Side-chain substitutions in a minibinder against SixA

A catalytic histidine marks the active site of SixA, a phosphohistidine phosphatase, taken here from Bacteroidota. A helical minibinder of 77 residues was modelled against this site. All structures and effects on binding were computed predictions, not measurements.

Target sequence: MKTLIIIRHAKAEQGSGKDIERKLTERGHRNAIQMAEKLKAGGYKIDKIFSSPSERTLQTTRHFAEVFGVMANHIRYFESLYLGDVLAISETICWLYQHENVHTLAIVGHNPGVTNFVNDLTHSTINSIPTSGIAVLRIDTDHWDHFATAPKSLEAVLSPKDEN

Starting binder: NPYLDFMAELDLMNQEVDDAGVENMSAEERAAFFAKMRERLEALYQKTLAEMKANGASEEQLALLKKQYEIQLEGFQ

The two are predicted to dock like this:
């Protein structure tokens, strides 16, 4: 059984500059740390992180890496994940076919691509994964090169909340 | 790149929905909110479509744009 953790970047500032350079808000930084701690408290681990190279995804990735103790050589940035769609996200999984025995992969990306990816893989109807939101997928295989055909299920959706 | 600009705007619109607290709105307020979001999405789609055609986008690229538009439109119901 493999675990795939899909993370939408935390809340980012709206600015007049280039989109790729938008940084997390102060609340975005706090929410990213809080959500990483929540995921860890749930008993999850992260062996490797794939991330979009935008500033907001990089900053989100750094928070998750720090909380989970993921070293820099286990973090990989893909240009195709920057505002990537379902196909772009799916293609990054191919990098695991030959390189590592990874049990749990985290992917840090953007909406709508990350929401569409989760819905497509698990036949779910999530409206939107919020900023700092997390979807945990279980992949019924022992090997990532069977990813395309392996049964997939949505185990959890975690969000920064304030239902209270 | 007009397609990337479209996707970047969708990401921002999704953040606006997250921030609006739609679960706390009345049915009438929620309908009005999403009606406005659909109107913005339609305008964004038409602008992006025109720009991509002017840049010589392939039929495959235009179909991808349309698919993203339709998925997002359904999410704003």

Each trial made a substitution in the parent, meaning the best design up to that point.

The first trial was D11V, in the binder's first helix. Asp11 had formed salt bridges with the target's Arg8 and Arg56 and hydrogen bonds to its His9 and the Asn111 backbone. Binding after D11V was predicted to be far weaker, and the parent stayed. The variant had no reliable pose, probably because valine offered this polar pocket neither charge nor side-chain hydrogen bonds.

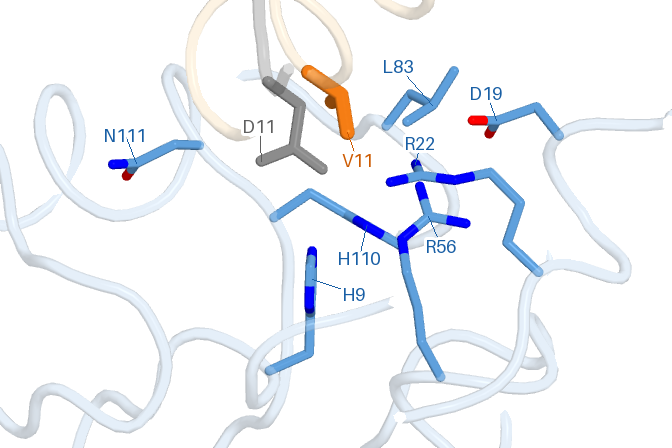
D11V is shown near the target's His9, Arg56 and Asn111, with the old side chain gray, the new one orange and target residues blue. Here and below, any dashes link polar atoms that lie close in one sampled model; the text follows the consensus of the predictions, so the two can differ.

D18E lengthened an acid farther along that helix. Asp18 had paired with the target's Arg8, rested on Pro130 and hydrogen-bonded to the Thr131 backbone. Grafting D18E onto the parent improved its predicted grip, and the substitution was carried forward. Glu18 kept those contacts and also packed against and hydrogen-bonded to Thr131 itself, suggesting that the extra reach helped. Elsewhere, the binder's Ala8 met the target's Asp19 and its Gln68 bonded to the target's Asp85, while its Asn14 lost a bond to the target's Ser128.

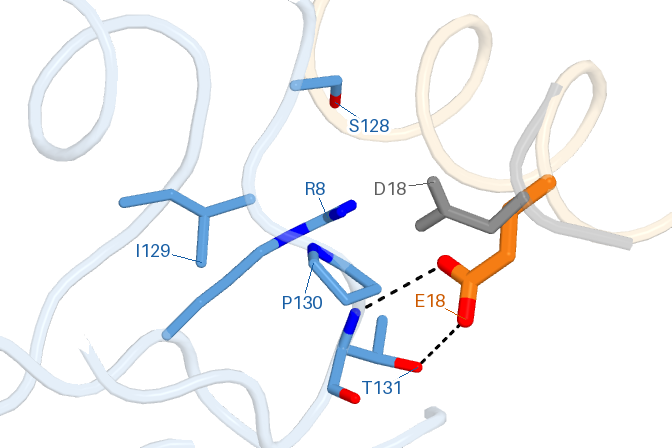
D18E is shown with the target's Arg8, Pro130 and Thr131.

E18R reversed the charge of this glutamate, which lay against the target's Arg8, Pro130 and Thr131. The E18R variant was predicted to bind far worse and was dropped. It could not be placed with confidence, plausibly because a bulky cation now faced Arg8.

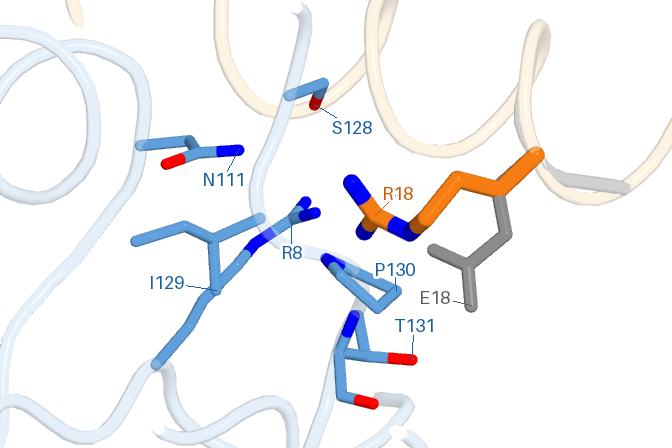
E18R, laid onto the parent's pose, is shown with the target's Arg8, Pro130 and Thr131.

D11E lengthened the aspartate held by the target's Arg8, His9, Arg56 and Asn111. Introducing D11E sharply lowered the predicted affinity, so Asp11 remained. No dependable pose emerged. Taken with the valine result, this suggested that the pocket needed both a negative charge and aspartate's short reach.

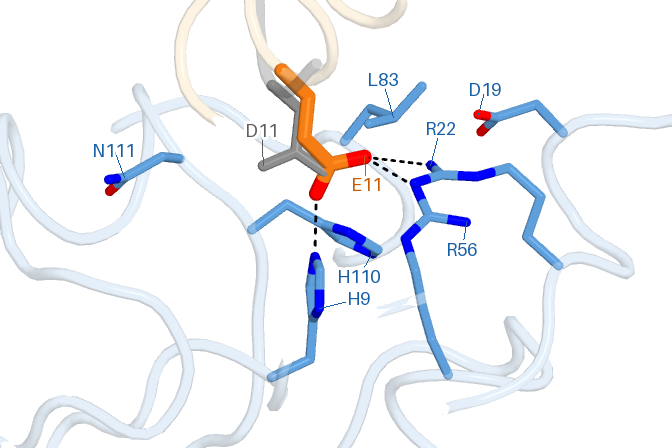
D11E is shown with the target's His9, Arg56 and Asn111.

N14S shortened a first-helix residue that had packed on and hydrogen-bonded to the target's Asn111. In predicted binding, N14S was a large improvement on the parent, and it was kept. Ser14 hydrogen-bonded to the target's Arg8, Asn111 and Ser128, and the binder's Leu4 gained contact with the target's Tyr82. A small hydroxyl probably fitted among these polar groups better than the larger amide.

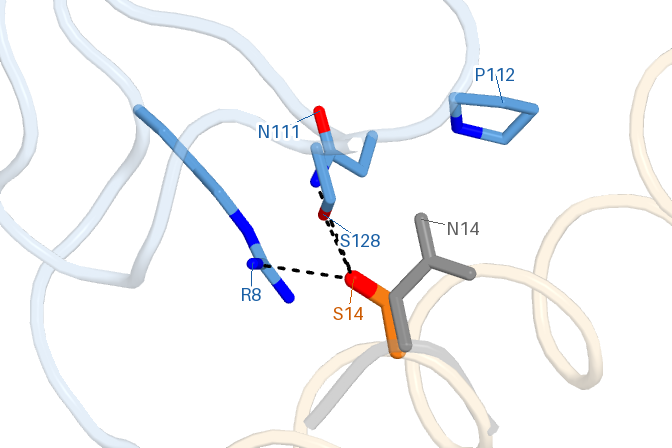
N14S is shown with the target's Arg8, Asn111 and Ser128.

M7H replaced a first-helix methionine that lay on the target's Pro112. Binding after M7H was computed to be much weaker, and Met7 was retained. Histidine still touched Pro112, but the binder's Leu4 and Asp11 lost their packing on the target's Tyr82 and Asn111, respectively. A rigid, polar ring may have seated the helix less well than a flexible, hydrophobic chain.

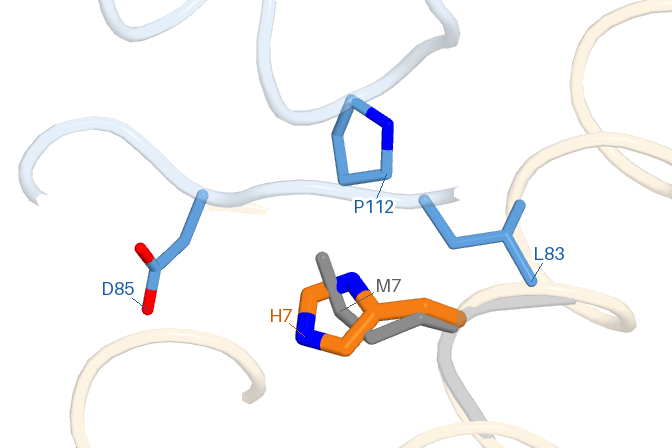
M7H is shown with the target's Leu83, Asp85 and Pro112.

R30K exchanged basic residues in the binder's second helix, where Arg30 had made no lasting contact with the target. Grafting it onto the parent left the predicted grip about the same, and it was not adopted. Lysine likewise stayed clear of the interface.

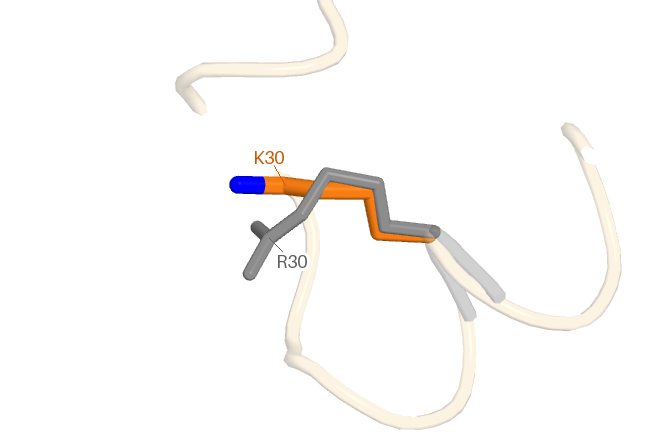
R30K is shown with no target residue close enough to be drawn.

Q68Y put an aromatic ring in the binder's third helix, where Gln68 had hydrogen-bonded to the target's Asn116. The Q68Y variant was expected to bind much worse and was discarded. Tyrosine packed on the target's Asp85 and Asn116 without making that bond. Its bulk was apparently a poor exchange for an amide on this polar surface.

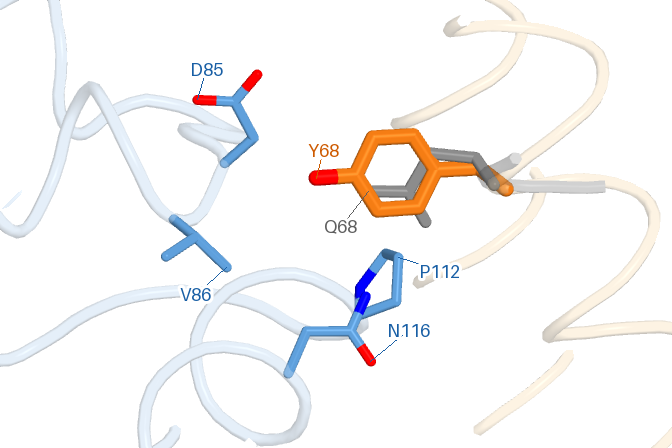
Q68Y is shown with the target's Asp85, Pro112 and Asn116.

Q15D added an acid to the first helix. Gln15 had packed on the target's Lys11 and Thr131 and hydrogen-bonded to the backbone of its Ala12. Introducing Q15D lowered the predicted affinity, and the parent stood. Asp15 formed salt bridges with the target's Arg8 and Arg22 but gave up glutamine's contacts. The new ion pairs seemingly did not repay the lost packing and backbone bond.

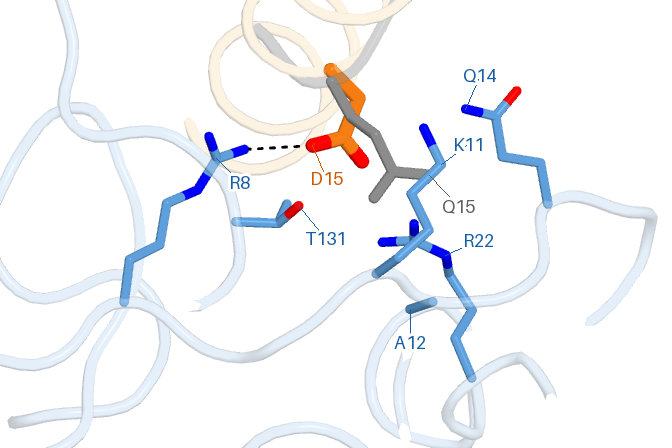
Q15D is shown with the target's Arg8, Lys11, Ala12, Arg22 and Thr131.

A8F enlarged a first-helix alanine that sat against the target's Asp19. In the model, A8F was a large regression in binding, and it was set aside. The variant had no trustworthy pose, most likely because the space that held a methyl group could not take a phenyl ring.

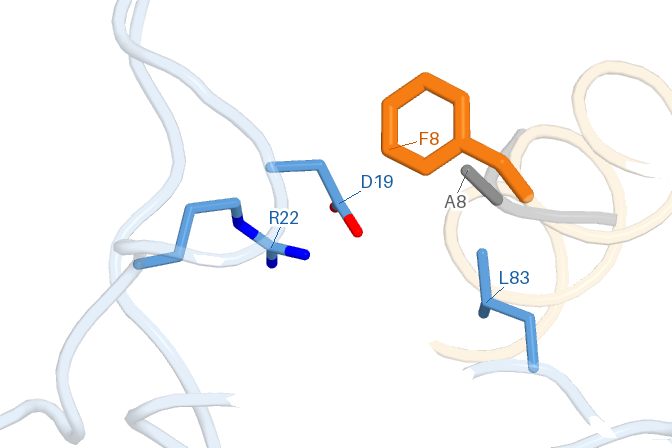
A8F is shown with the target's Asp19, Arg22 and Leu83.

E23D shortened an acid in a binder loop that had no steady contact with the target. Predicted binding after E23D was essentially the same, so Glu23 stayed. Aspartate found no lasting partner either.

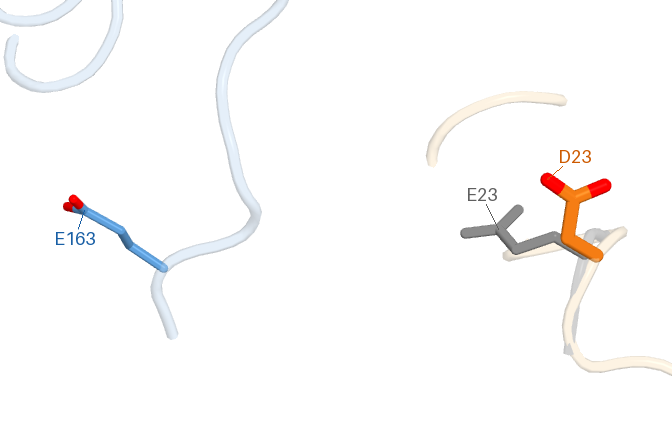
E23D is shown with the target's Glu163.

L64I moved the branch point of a third-helix leucine that had not consistently touched the target. Grafting it onto the parent left the modelled grip about unchanged, and it was not carried forward. Isoleucine also made no steady contact, and new packing of the binder's Gln68 on the target's Pro112 brought no evident benefit.

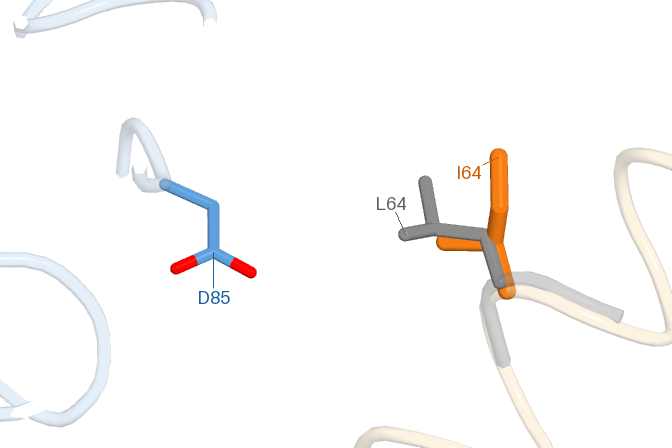
L64I is shown with the target's Asp85.

E16R reversed a charge in the first helix, where Glu16 had only grazed the target's Gln14. The E16R variant was predicted to bind worse and was dropped. Arginine brushed Gln14 just as lightly, so the contacts did not explain the loss.

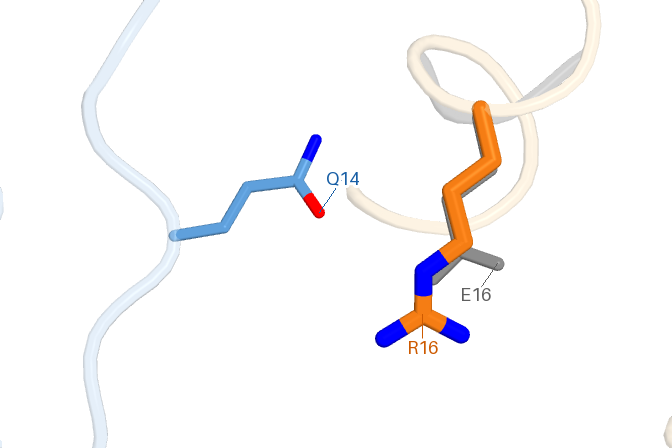
E16R is shown with the target's Gln14.

E18L made a polar position hydrophobic. In this parent, Glu18 packed on the target's Pro130 and Thr131 and hydrogen-bonded to the latter's backbone and side chain. Introducing E18L greatly lowered the expected affinity, and glutamate was kept. As with arginine, the pose was uncertain. Both results pointed to a need for a carboxylate that could accept hydrogen bonds from Thr131.

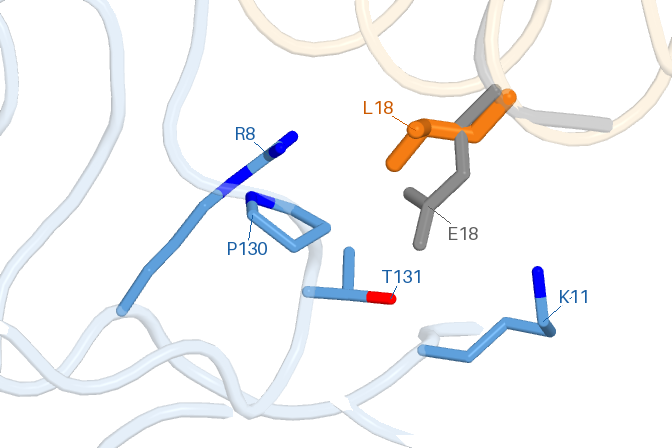
E18L, laid onto the parent's pose, is shown with the target's Arg8, Pro130 and Thr131.

Q15V placed a short, branched residue where the binder's Gln15 had reached the target's Lys11, Ala12 and Thr131. In predicted binding, Q15V fell far below the parent, and it was rejected. Valine merely skimmed the target's Arg8, Lys11, Gln14 and Thr131. The binder's Ala8 also parted from the target's Asp19, and its Asp11 from the target's Asn111. Like aspartate, valine presumably lacked the length and the amide needed to reach the Ala12 backbone.

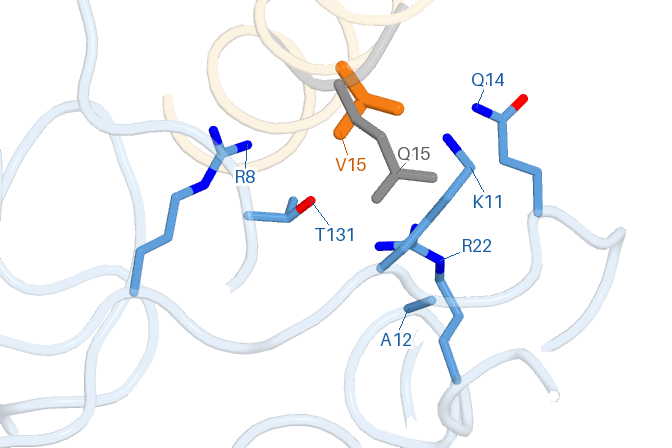
Q15V is shown with the target's Lys11, Ala12, Gln14 and Thr131.

I71R put a long, basic side chain in the third helix, where Ile71 had scarcely reached the target's Asn116. Binding after I71R was predicted to be stronger, and the variant became the parent. Arg71 packed on Asn116 and formed a salt bridge with the target's Asp120. Its length and charge probably extended the interface to an acid that isoleucine could not use.

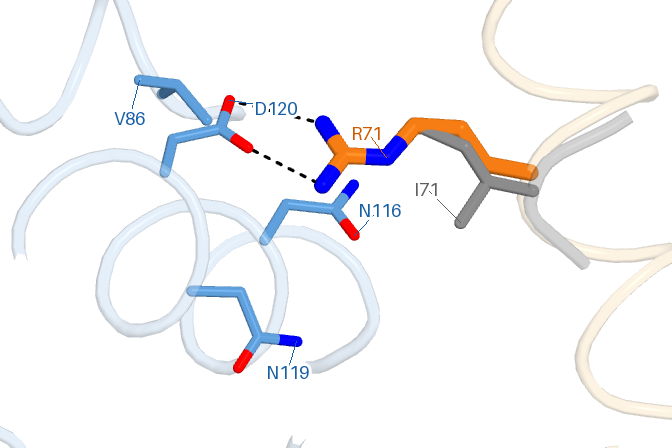
I71R is shown with the target's Asn116, Asn119 and Asp120.

The best design overall combined D18E, N14S and I71R. It had a confidently modelled interface and was predicted to bind far better than the starting binder.

Final binder: NPYLDFMAELDLMSQEVEDAGVENMSAEERAAFFAKMRERLEALYQKTLAEMKANGASEEQLALLKKQYERQLEGFQ

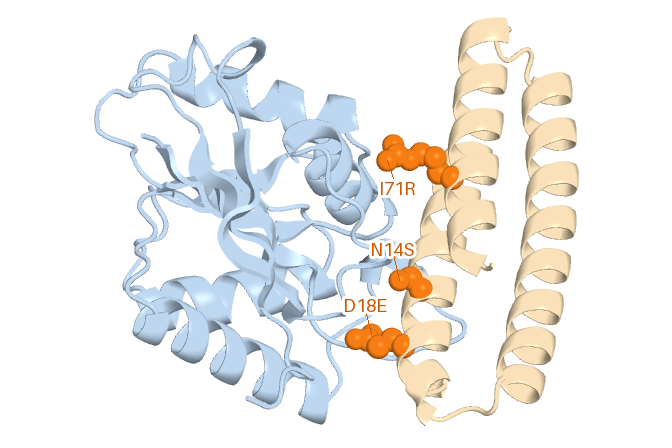
The final complex is shown with the target pale blue, the binder pale orange and the side chains that differ from the start as orange spheres.

For this target, the predictions favored an interface carried mainly by the binder's first helix. They called for aspartate at position 11, among the target's Arg8, His9 and Arg56, and glutamate at 18, against its Thr131. Between these, a small hydroxyl suited position 14, and glutamine's long amide suited 15. Flexible, hydrophobic methionine was preferred at 7, over the target's Pro112, with little alanine at 8. On the third helix, they favored glutamine at 68 and arginine at 71, facing the target's Asn116 and Asp120.

The predictions argued against losing either acid at binder positions 11 and 18, lengthening Asp11, shortening Gln15, placing rings at 7, 8 or 68, and putting arginine at 16. Conservative substitutions at 23, 30 and 64, which lacked steady contact with the target, made little difference.